# Mutating a minibinder against an Rrf2-like transcriptional regulator

The target is an Rrf2-like transcriptional regulator protein from Bacteroidota.

Target sequence: MILSKSCEYAIRAVVYVAAKTVKEERVGIIEIAEAIGSPVAFTGKILQTLTRKKVLASSKGPNGGFYIIDPASVYLIDIVRAMDGNEIFTACVIGLTTCSAERPCPMHHQMKPIRDQLRIDFSNRSVYEMVQAFEENNYFLK

Starting binder sequence: SPILRRIRELIEELRRYGAPTEEMEENLEAFAREFEEAEEAIRRNEGEELEEAIDDLEDLEDFSELYAGYLERKLEAAQ

In silico complex, binder last:
């Protein structure tokens, strides 16, 4: 699996929260957990991480809940970096500490373009665009 | 933790009324695991990392209380 389980659920959570944000709604943890099919406590840990990394915001009070300040300025790569760091885009396939053109592993020339393209693709998909695709094409979060 | 005991009791009552409880059991297990991790993090860390672990434990308590309230409402609806 390319992404951690936490990261997979985090992407689902962010898209769900963003869909509510574009409708000017905020959403609580139980609704998010049900929507993404994740246990409430695990969802809570994910939401805490995303809030600390400024991908999500939260507020208390009667109109409280989770939201995204600007879904058009948040990209898939921001979620991946918040949850899993940068290693998916830089780590060596065979576990070498570093891989570079100066010190290539046996797979360097084959894997670097793939990782570079992944980083590019994740940098070009905003959360807002993902919400639009969901509403137009009936994509699934579960 | 007293809140986890309360959640277990609520799940048992819901089961008696015929509710499917597998998801509720998974939530309880997840809460128990996250409490254990937060408590261990408190024992292991100092400074900023300790403060973060304490905040995590407080959030877990809040999420657990919300979940117990949710189960209480489901039980009331089943009665």
């Amino acid at each position: 699996m390319i992404l951690s389980k936490s990261c997979e659920y985090a992407i689902r959570a962010v898209v769900y929260v963003a869909a509510k944000t574009v409708k000017e709604e905020r959403v609580g943890i139980i609704e998010i957990a049900e929507a993404i099919g994740s246990p409430v406590a695990f969802t809570g840990k994910i939401l805490q991480t995303l809030t600390r990394k400024k991908v999500l915001a939260s507020s208390k009070g009667p109109n409280g809940g989770f939201y995204i300040i600007d879904p058009a300025s948040v990209y898939l790569i921001d979620i991946v970096r918040a949850m899993d760091g940068n290693e998916i885009f830089t780590a060596c396939v065979i576990g070498l500490t570093t891989c570079s053109a100066e010190r290539p592993c046996p797979m360097h020339h084959q894997m670097k373009p793939i990782r570079d393209q992944l980083r590019i693709d994740f940098s070009n998909r905003s959360v807002y665009e993902m919400v639009q695709a969901f509403e137009e094409n009936n994509y699934f979060l579960k | 933790s007293p809140i986890l005991r309360r959640i277990r009791e609520l799940i048992e009552e819901l089961r008696r009324y015929g509710a499917p409880t597998e998801e509720m059991e998974e939530n309880l297990e997840a809460f128990a695991r996250e409490f254990e991790e937060a408590e261990e993090a408190i024992r292991r860390n100092e400074g900023e990392e300790l403060e973060e672990a304490i905040d995590d434990l407080e959030d877990l308590e809040d999420f657990s209380e919300l979940y117990a309230g949710y189960l209480e409402r489901k039980l009331e609806a089943a009665q």

All structures and changes in binding described here are computer predictions, not laboratory measurements.

## N27D + D59L

With the starting binder as the template, N27D + D59L is predicted to weaken binding greatly. In the template, N27 rests against target P39 and V40 and hydrogen-bonds to the V40 backbone, while binder D59 hydrogen-bonds to target Q48. A leucine side chain cannot make that bond, but the model finds no reliable placement for the variant, so the cause is uncertain.

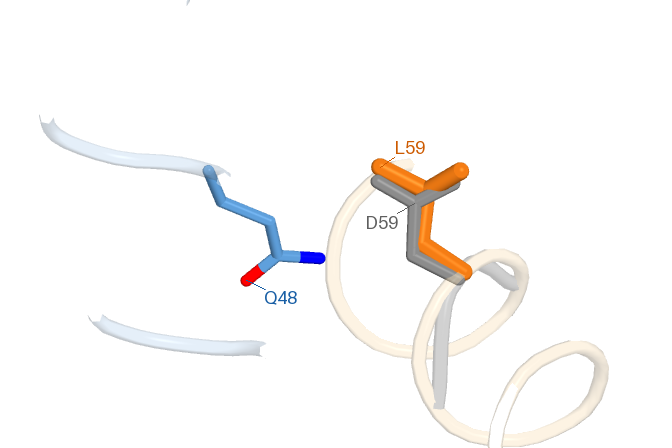
D59L beside target Q48, overlaid on the template's pose, with the old side chain gray, the new one orange and target residues blue. The close-ups each come from a single predicted structure, whose polar contacts are dashed; some don't hold up in repeat predictions, and the text doesn't count them.

## N27D + E34M

N27D + E34M is predicted to strengthen binding greatly, and becomes the template. Binder D27 hydrogen-bonds to the backbone of target A41 as well as V40. These residues begin a helix, where exposed backbone NH groups generally welcome a negative charge. Binder M34 still lies against target A41 and K45, with a nonpolar side chain in place of a salt bridge.

Elsewhere, binder D62 pairs with target K60 and binder L66 meets target I29, while binder E37 loses its bridge to target K45. Either mutation, or their combination, could account for the gain.

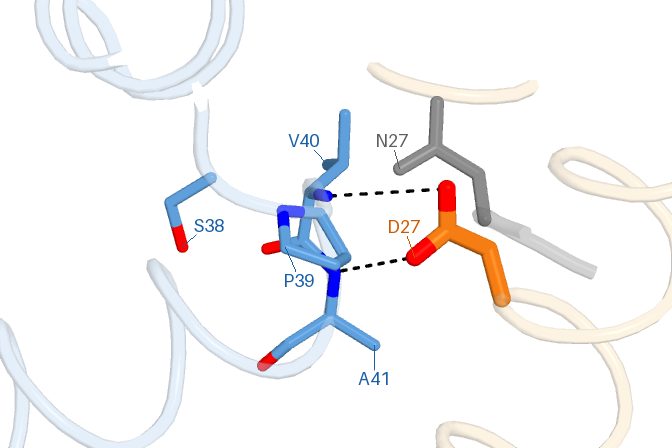
N27D beside target S38, P39, V40 and A41.

## D56P + F63V

The D56P + F63V variant is far less likely to bind, by the model, and has no dependable bound structure. In the template, D56 forms a salt bridge with target R52 and a backbone hydrogen bond with target Q48. Binder F63 nestles among target I29, G44, Q48 and F66. Proline probably distorts the binder's third helix, and valine may be too short to replace the ring.

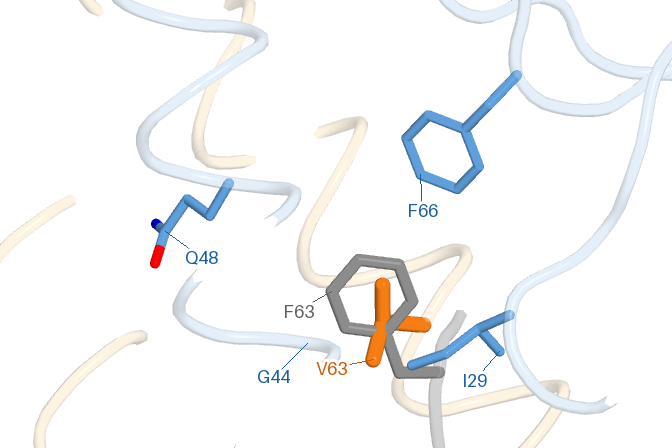
F63V among target I29, G44, Q48 and F66.

## D59H + F63Y

D59H + F63Y is predicted to be very harmful. Binder D59 sits against target Q48, whereas H59 only grazes target Q48 and S58. Binder Y63 keeps the neighbors of F63, so the contacts do little to explain so large a loss. One possibility is that tyrosine's hydroxyl is buried without a hydrogen-bond partner.

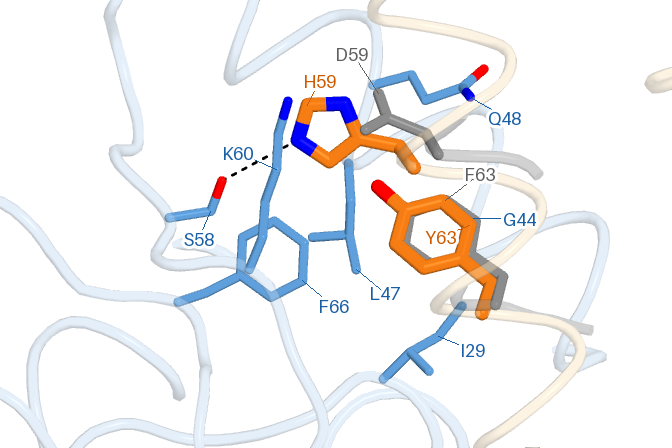
F63Y and D59H with target I29, G44, L47, Q48, S58, K60 and F66.

## F31V + F63V

Combining F31V + F63V is predicted to weaken binding sharply. Binder F31 covers target V40 and A41, and binder F63 fills the space by target I29 and F66. Small, branched valines would probably leave both surfaces poorly covered, and they also suit helices less well. The model cannot position this variant reliably enough to show new contacts.

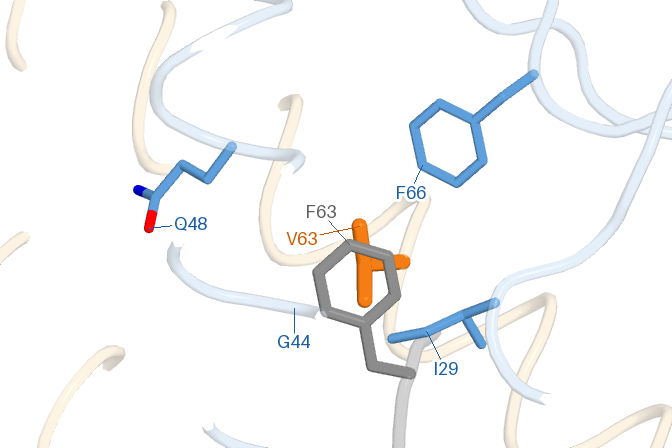
F63V with target I29, G44, Q48 and F66.

## D56T + Y70R

By the model, D56T + Y70R makes the design much less likely to bind, leaving its placement unresolved. Threonine lacks the charge that pairs binder D56 with target R52. Arginine introduces a charge where the ring of binder Y70 leans on nonpolar target I30. Either mismatch could be responsible.

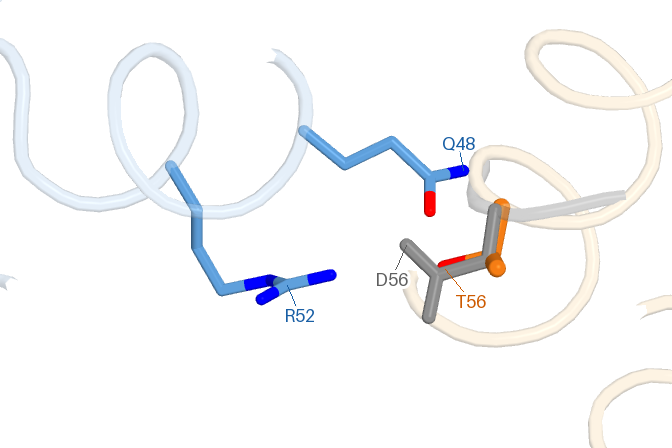
D56T near target Q48 and R52, overlaid on the template's pose.

## F63L + L66A

F63L + L66A is predicted to be strongly harmful. Binder L63 still reaches target I29, G44 and F66 but loses Q48. Binder L66 sits firmly against target I29, whereas A66 only brushes it and I30. Binder D27, M34 and L66's helix neighbor D59 also lose contact with target P39, A41 and Q48, respectively. Shrinking these two hydrophobic side chains seems to loosen the wider interface.

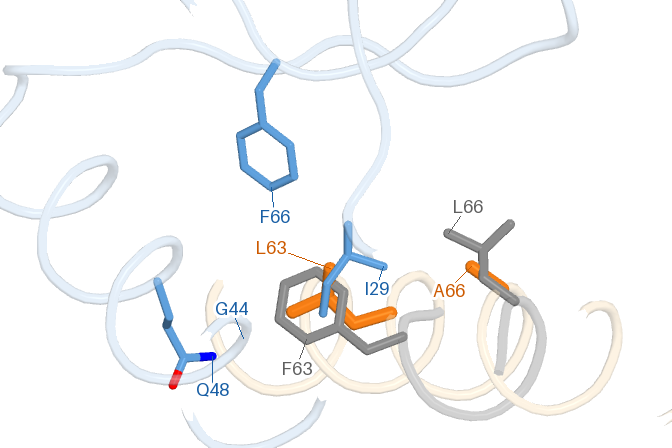
F63L and L66A with target I29, G44, Q48 and F66.

## D27E + L60A

D27E + L60A is predicted to be helpful, and both mutations join the template. Binder E27 keeps the hydrogen bonds to the backbone of target V40 and A41, though it lies less closely against A41. Binder L60 only skims target Q48, and A60 makes no lasting contact. Binder E37 regains its salt bridge to target K45. The longer acid or the smaller residue at 60 may let the helices settle better, but their effects cannot be separated.

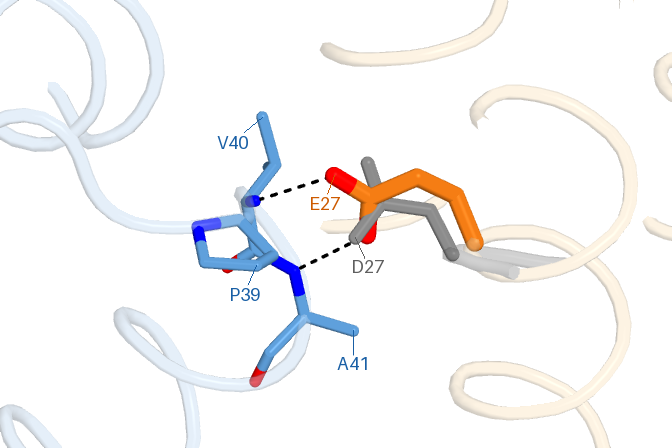
D27E beside target P39, V40 and A41.

## E27W + E58F

With E27W + E58F, binding is predicted to weaken greatly, and no trustworthy complex emerges. Tryptophan is bulky and cannot accept the hydrogen bonds that binder E27 takes from the backbone of target V40 and A41. Binder E58 has only marginal contact with target K60, which makes position 27 the likelier cause.

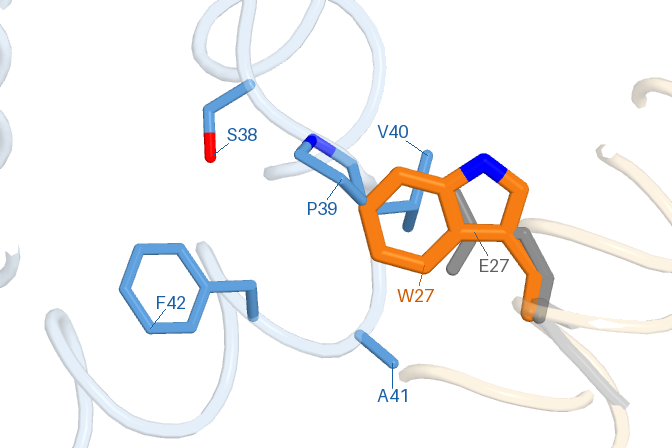
E27W near target S38, P39, V40, A41 and F42, overlaid on the template's pose.

## A30G + Y70L

A30G + Y70L is predicted to be harmless but brings no clear gain, so the template stays. Binder position 30 only grazes target A41, as either alanine or glycine. Binder L70 has less contact with target I30 than Y70 does, but binder L66 now reaches that residue and may compensate. Both mutated positions appear peripheral.

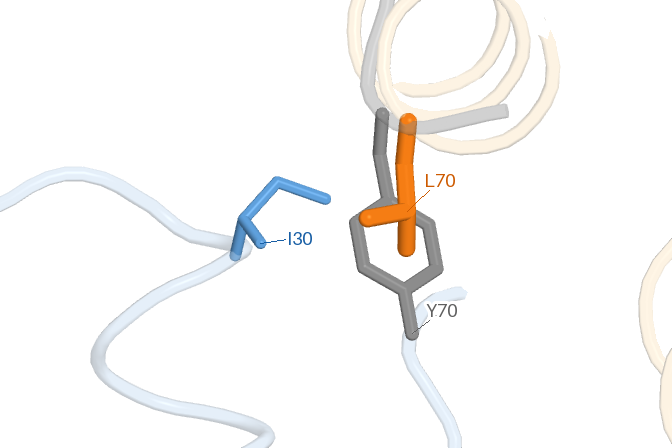
Y70L beside target I30.

## E27Y + F31Y

The model rates E27Y + F31Y as far less likely to bind. Both binder positions face target V40 and A41, with E27 bonding to their backbone and F31 supplying nonpolar contact. Two tyrosines remove the charge and may crowd this helix end, although the variant's position is too uncertain to tell.

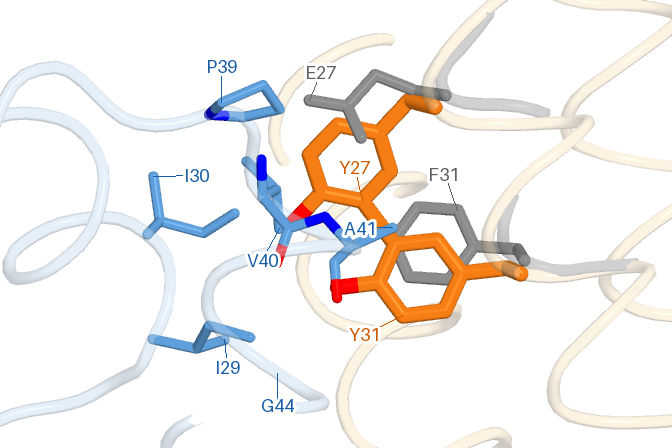
E27Y and F31Y with target I29, I30, P39, V40, A41 and G44, overlaid on the template's pose.

## F31Y + D59H

F31Y + D59H is predicted to be very harmful, with no settled binding arrangement. Tyrosine adds a polar hydroxyl where binder F31 meets nonpolar target V40 and A41. Histidine may disrupt the template's hydrogen bond from D59 to target Q48. Each mutation has now appeared in two poorly ranked variants, but never alone.

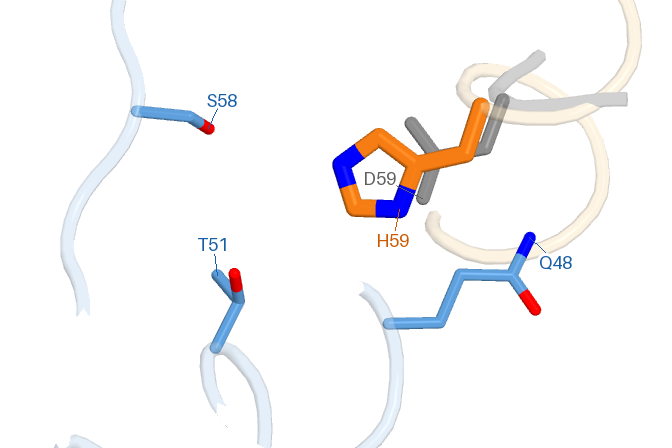
D59H near target Q48, T51 and S58.

## E27I + D62Q

E27I + D62Q is predicted to weaken binding severely. Binder D62 has only slight contact with target K60 in this template, so its replacement seems the smaller change. Isoleucine's side chain, unlike that of binder E27, cannot hydrogen-bond to the backbone of target V40 and A41. This reading rests on the old contacts, since the new ones are unreliable.

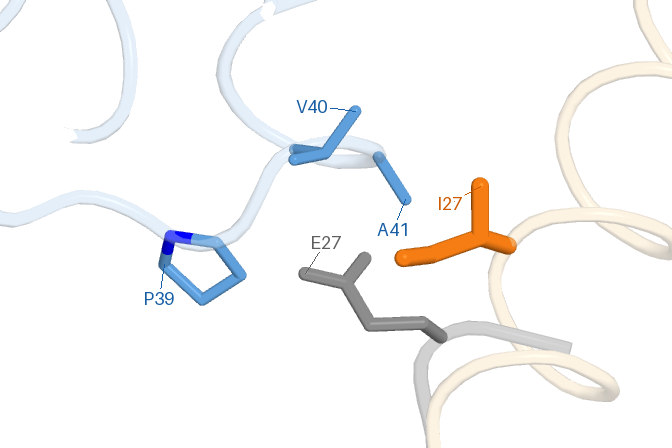
E27I beside target P39, V40 and A41.

## E27N + F63L

The E27N + F63L variant is much less likely to bind, according to the model, which cannot place it with any certainty. Asparagine, the starting residue at binder position 27, can hydrogen-bond to target V40 but offers the helix end no charge. Leucine presents less surface than binder F63 to the patch around target I29 and F66. Two modest chemical changes may together undermine both anchors.

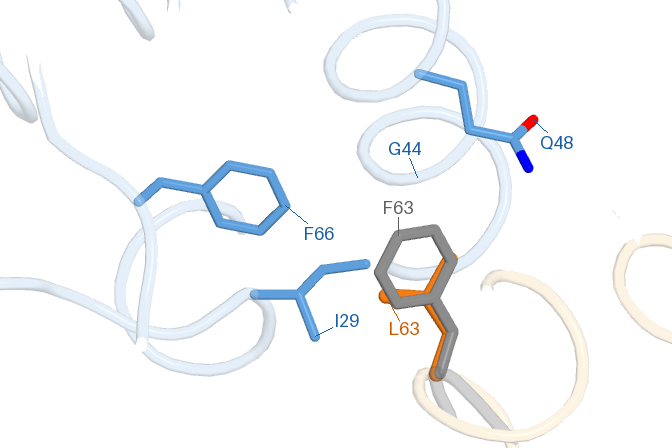
F63L among target I29, G44, Q48 and F66, overlaid on the template's pose.

## D59L + D62W

D59L + D62W is predicted to strengthen binding, and this variant becomes the template. Where binder D62 only brushes target K60, W62 spreads across target S58, S59, K60, G61, G64, G65 and F66, and hydrogen-bonds to the G61 backbone. Glycines leave the backbone accessible, which plausibly suits a broad, flat ring with an NH donor.

Binder L59 gives up the hydrogen bond to target Q48 but stays against it and also reaches target T51 and K60. Binder M34 adds contacts with target G44 and Q48, and binder E52 with target R52. D59L was also part of the poorly ranked first variant, so its effect may depend on its neighbors, or W62 may outweigh its cost.

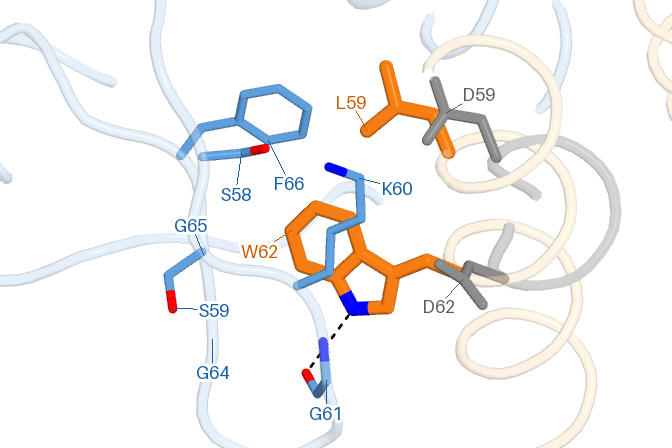
D62W and D59L with target S58, S59, K60, G61, G64, G65 and F66.

## E27L + D56Q

E27L + D56Q is predicted to be highly harmful, and yields no credible placement. Leucine cannot reproduce the bonds from binder E27 to the backbone of target V40 and A41, and neutral glutamine cannot replace the salt bridge from binder D56 to target R52. Binder W62 apparently does not make up for losing both acids.

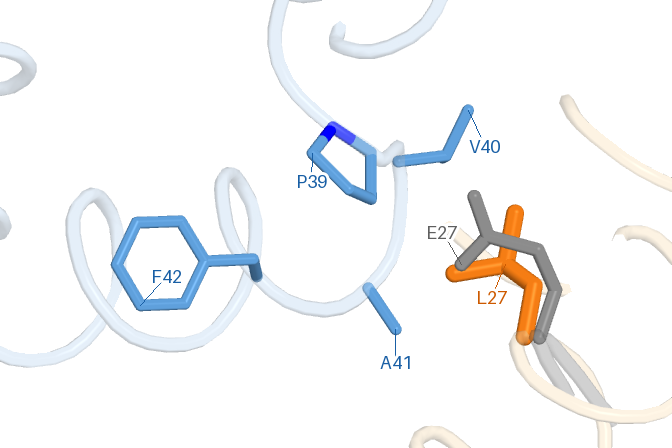
E27L near target P39, V40, A41 and F42, overlaid on the template's pose.

## F31R + L59Y

For F31R + L59Y, the model predicts much weaker binding. Binder R31 hardly reaches target V40 and A41, which F31 covers. Nearby, binder E27 loses target P39, and binder M34 loses target A41 and G44. Binder Y59 trades target T51 for F66 and hydrogen-bonds to target S58, while binder E58 gains a salt bridge to target K60. Such additions along the binder's third helix seem unable to offset the loosening of its second.

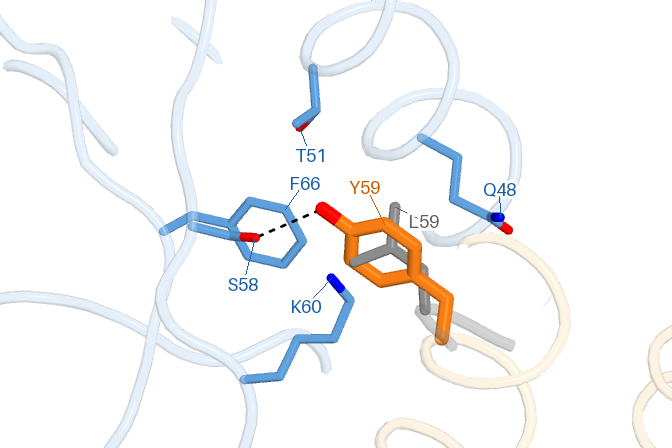
L59Y with target Q48, T51, S58, K60 and F66.

## E52I + L59M

E52I + L59M is predicted to leave binding about the same, and is not carried forward. Binder I52 lies against target R52 just as E52 does. Binder M59 keeps target Q48 and T51 while exchanging K60 for F66. Methionine resembles leucine in size and hydrophobicity, which probably explains why it is tolerated.

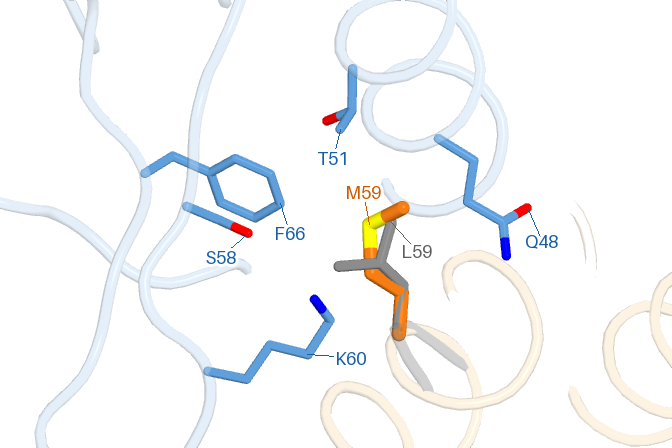
L59M with target Q48, T51, S58, K60 and F66.

## D56T + W62S

D56T + W62S leaves the design far less likely to bind, by the model. Binder T56 hydrogen-bonds to target Q48 but has no salt bridge to target R52. Binder S62 makes no consistent contact, vacating the surface around target G61 that W62 covers. Binder M34 also loses target A41, G44 and Q48, suggesting that the effect spreads beyond the mutated helix.

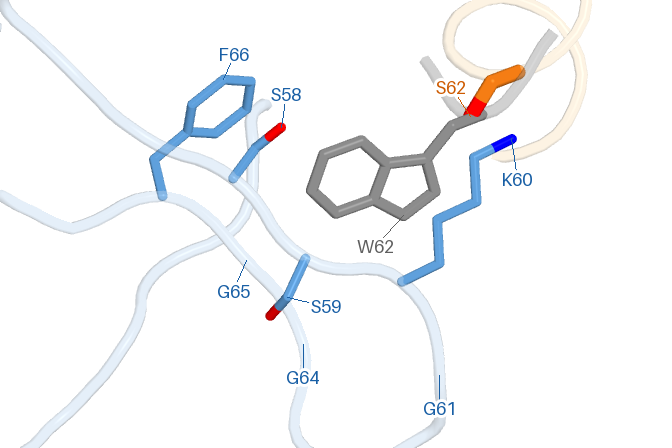
W62S with target S58, S59, K60, G61, G64, G65 and F66.

## The final design: N27E + E34M + D59L + L60A + D62W

The best design overall is the template established by D59L + D62W. It is predicted to bind much more strongly than the starting binder, and the model is confident of its interface.

Final binder sequence: SPILRRIRELIEELRRYGAPTEEMEEELEAFARMFEEAEEAIRRNEGEELEEAIDDLELAEWFSELYAGYLERKLEAAQ

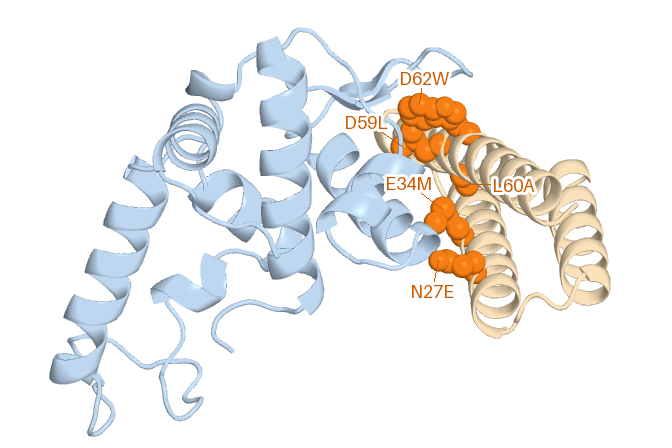
The whole final complex, with the target pale blue, the binder pale orange and side chains that differ from the start as orange spheres.

## What this target wants from a binder

Because mutations come in pairs, preferences at single positions are inferences. On the binder's second helix, the predictions favor an acid at 27, glutamate or aspartate, to meet the backbone of target V40 and A41. They also favor phenylalanine at 31 over the same target residues, and methionine at 34 along target A41, G44, K45 and Q48.

On the third helix, they favor aspartate at 56 opposite target R52, and tryptophan at 62 across the glycine-rich target stretch from S58 to F66. Phenylalanine at 63 suits the patch formed by target I29, G44, L47 and F66. With W62 present, either leucine or methionine fits at binder position 59. Binder positions 30, 52 and 70 tolerate some change, and alanine suffices at 60.

The predictions argue against removing the binder's acids at 27 and 56, shrinking its hydrophobic side chains at 31, 62, 63 and 66, adding a hydroxyl at 31 or 63, placing arginine at 31 or 70, and putting proline in the third helix.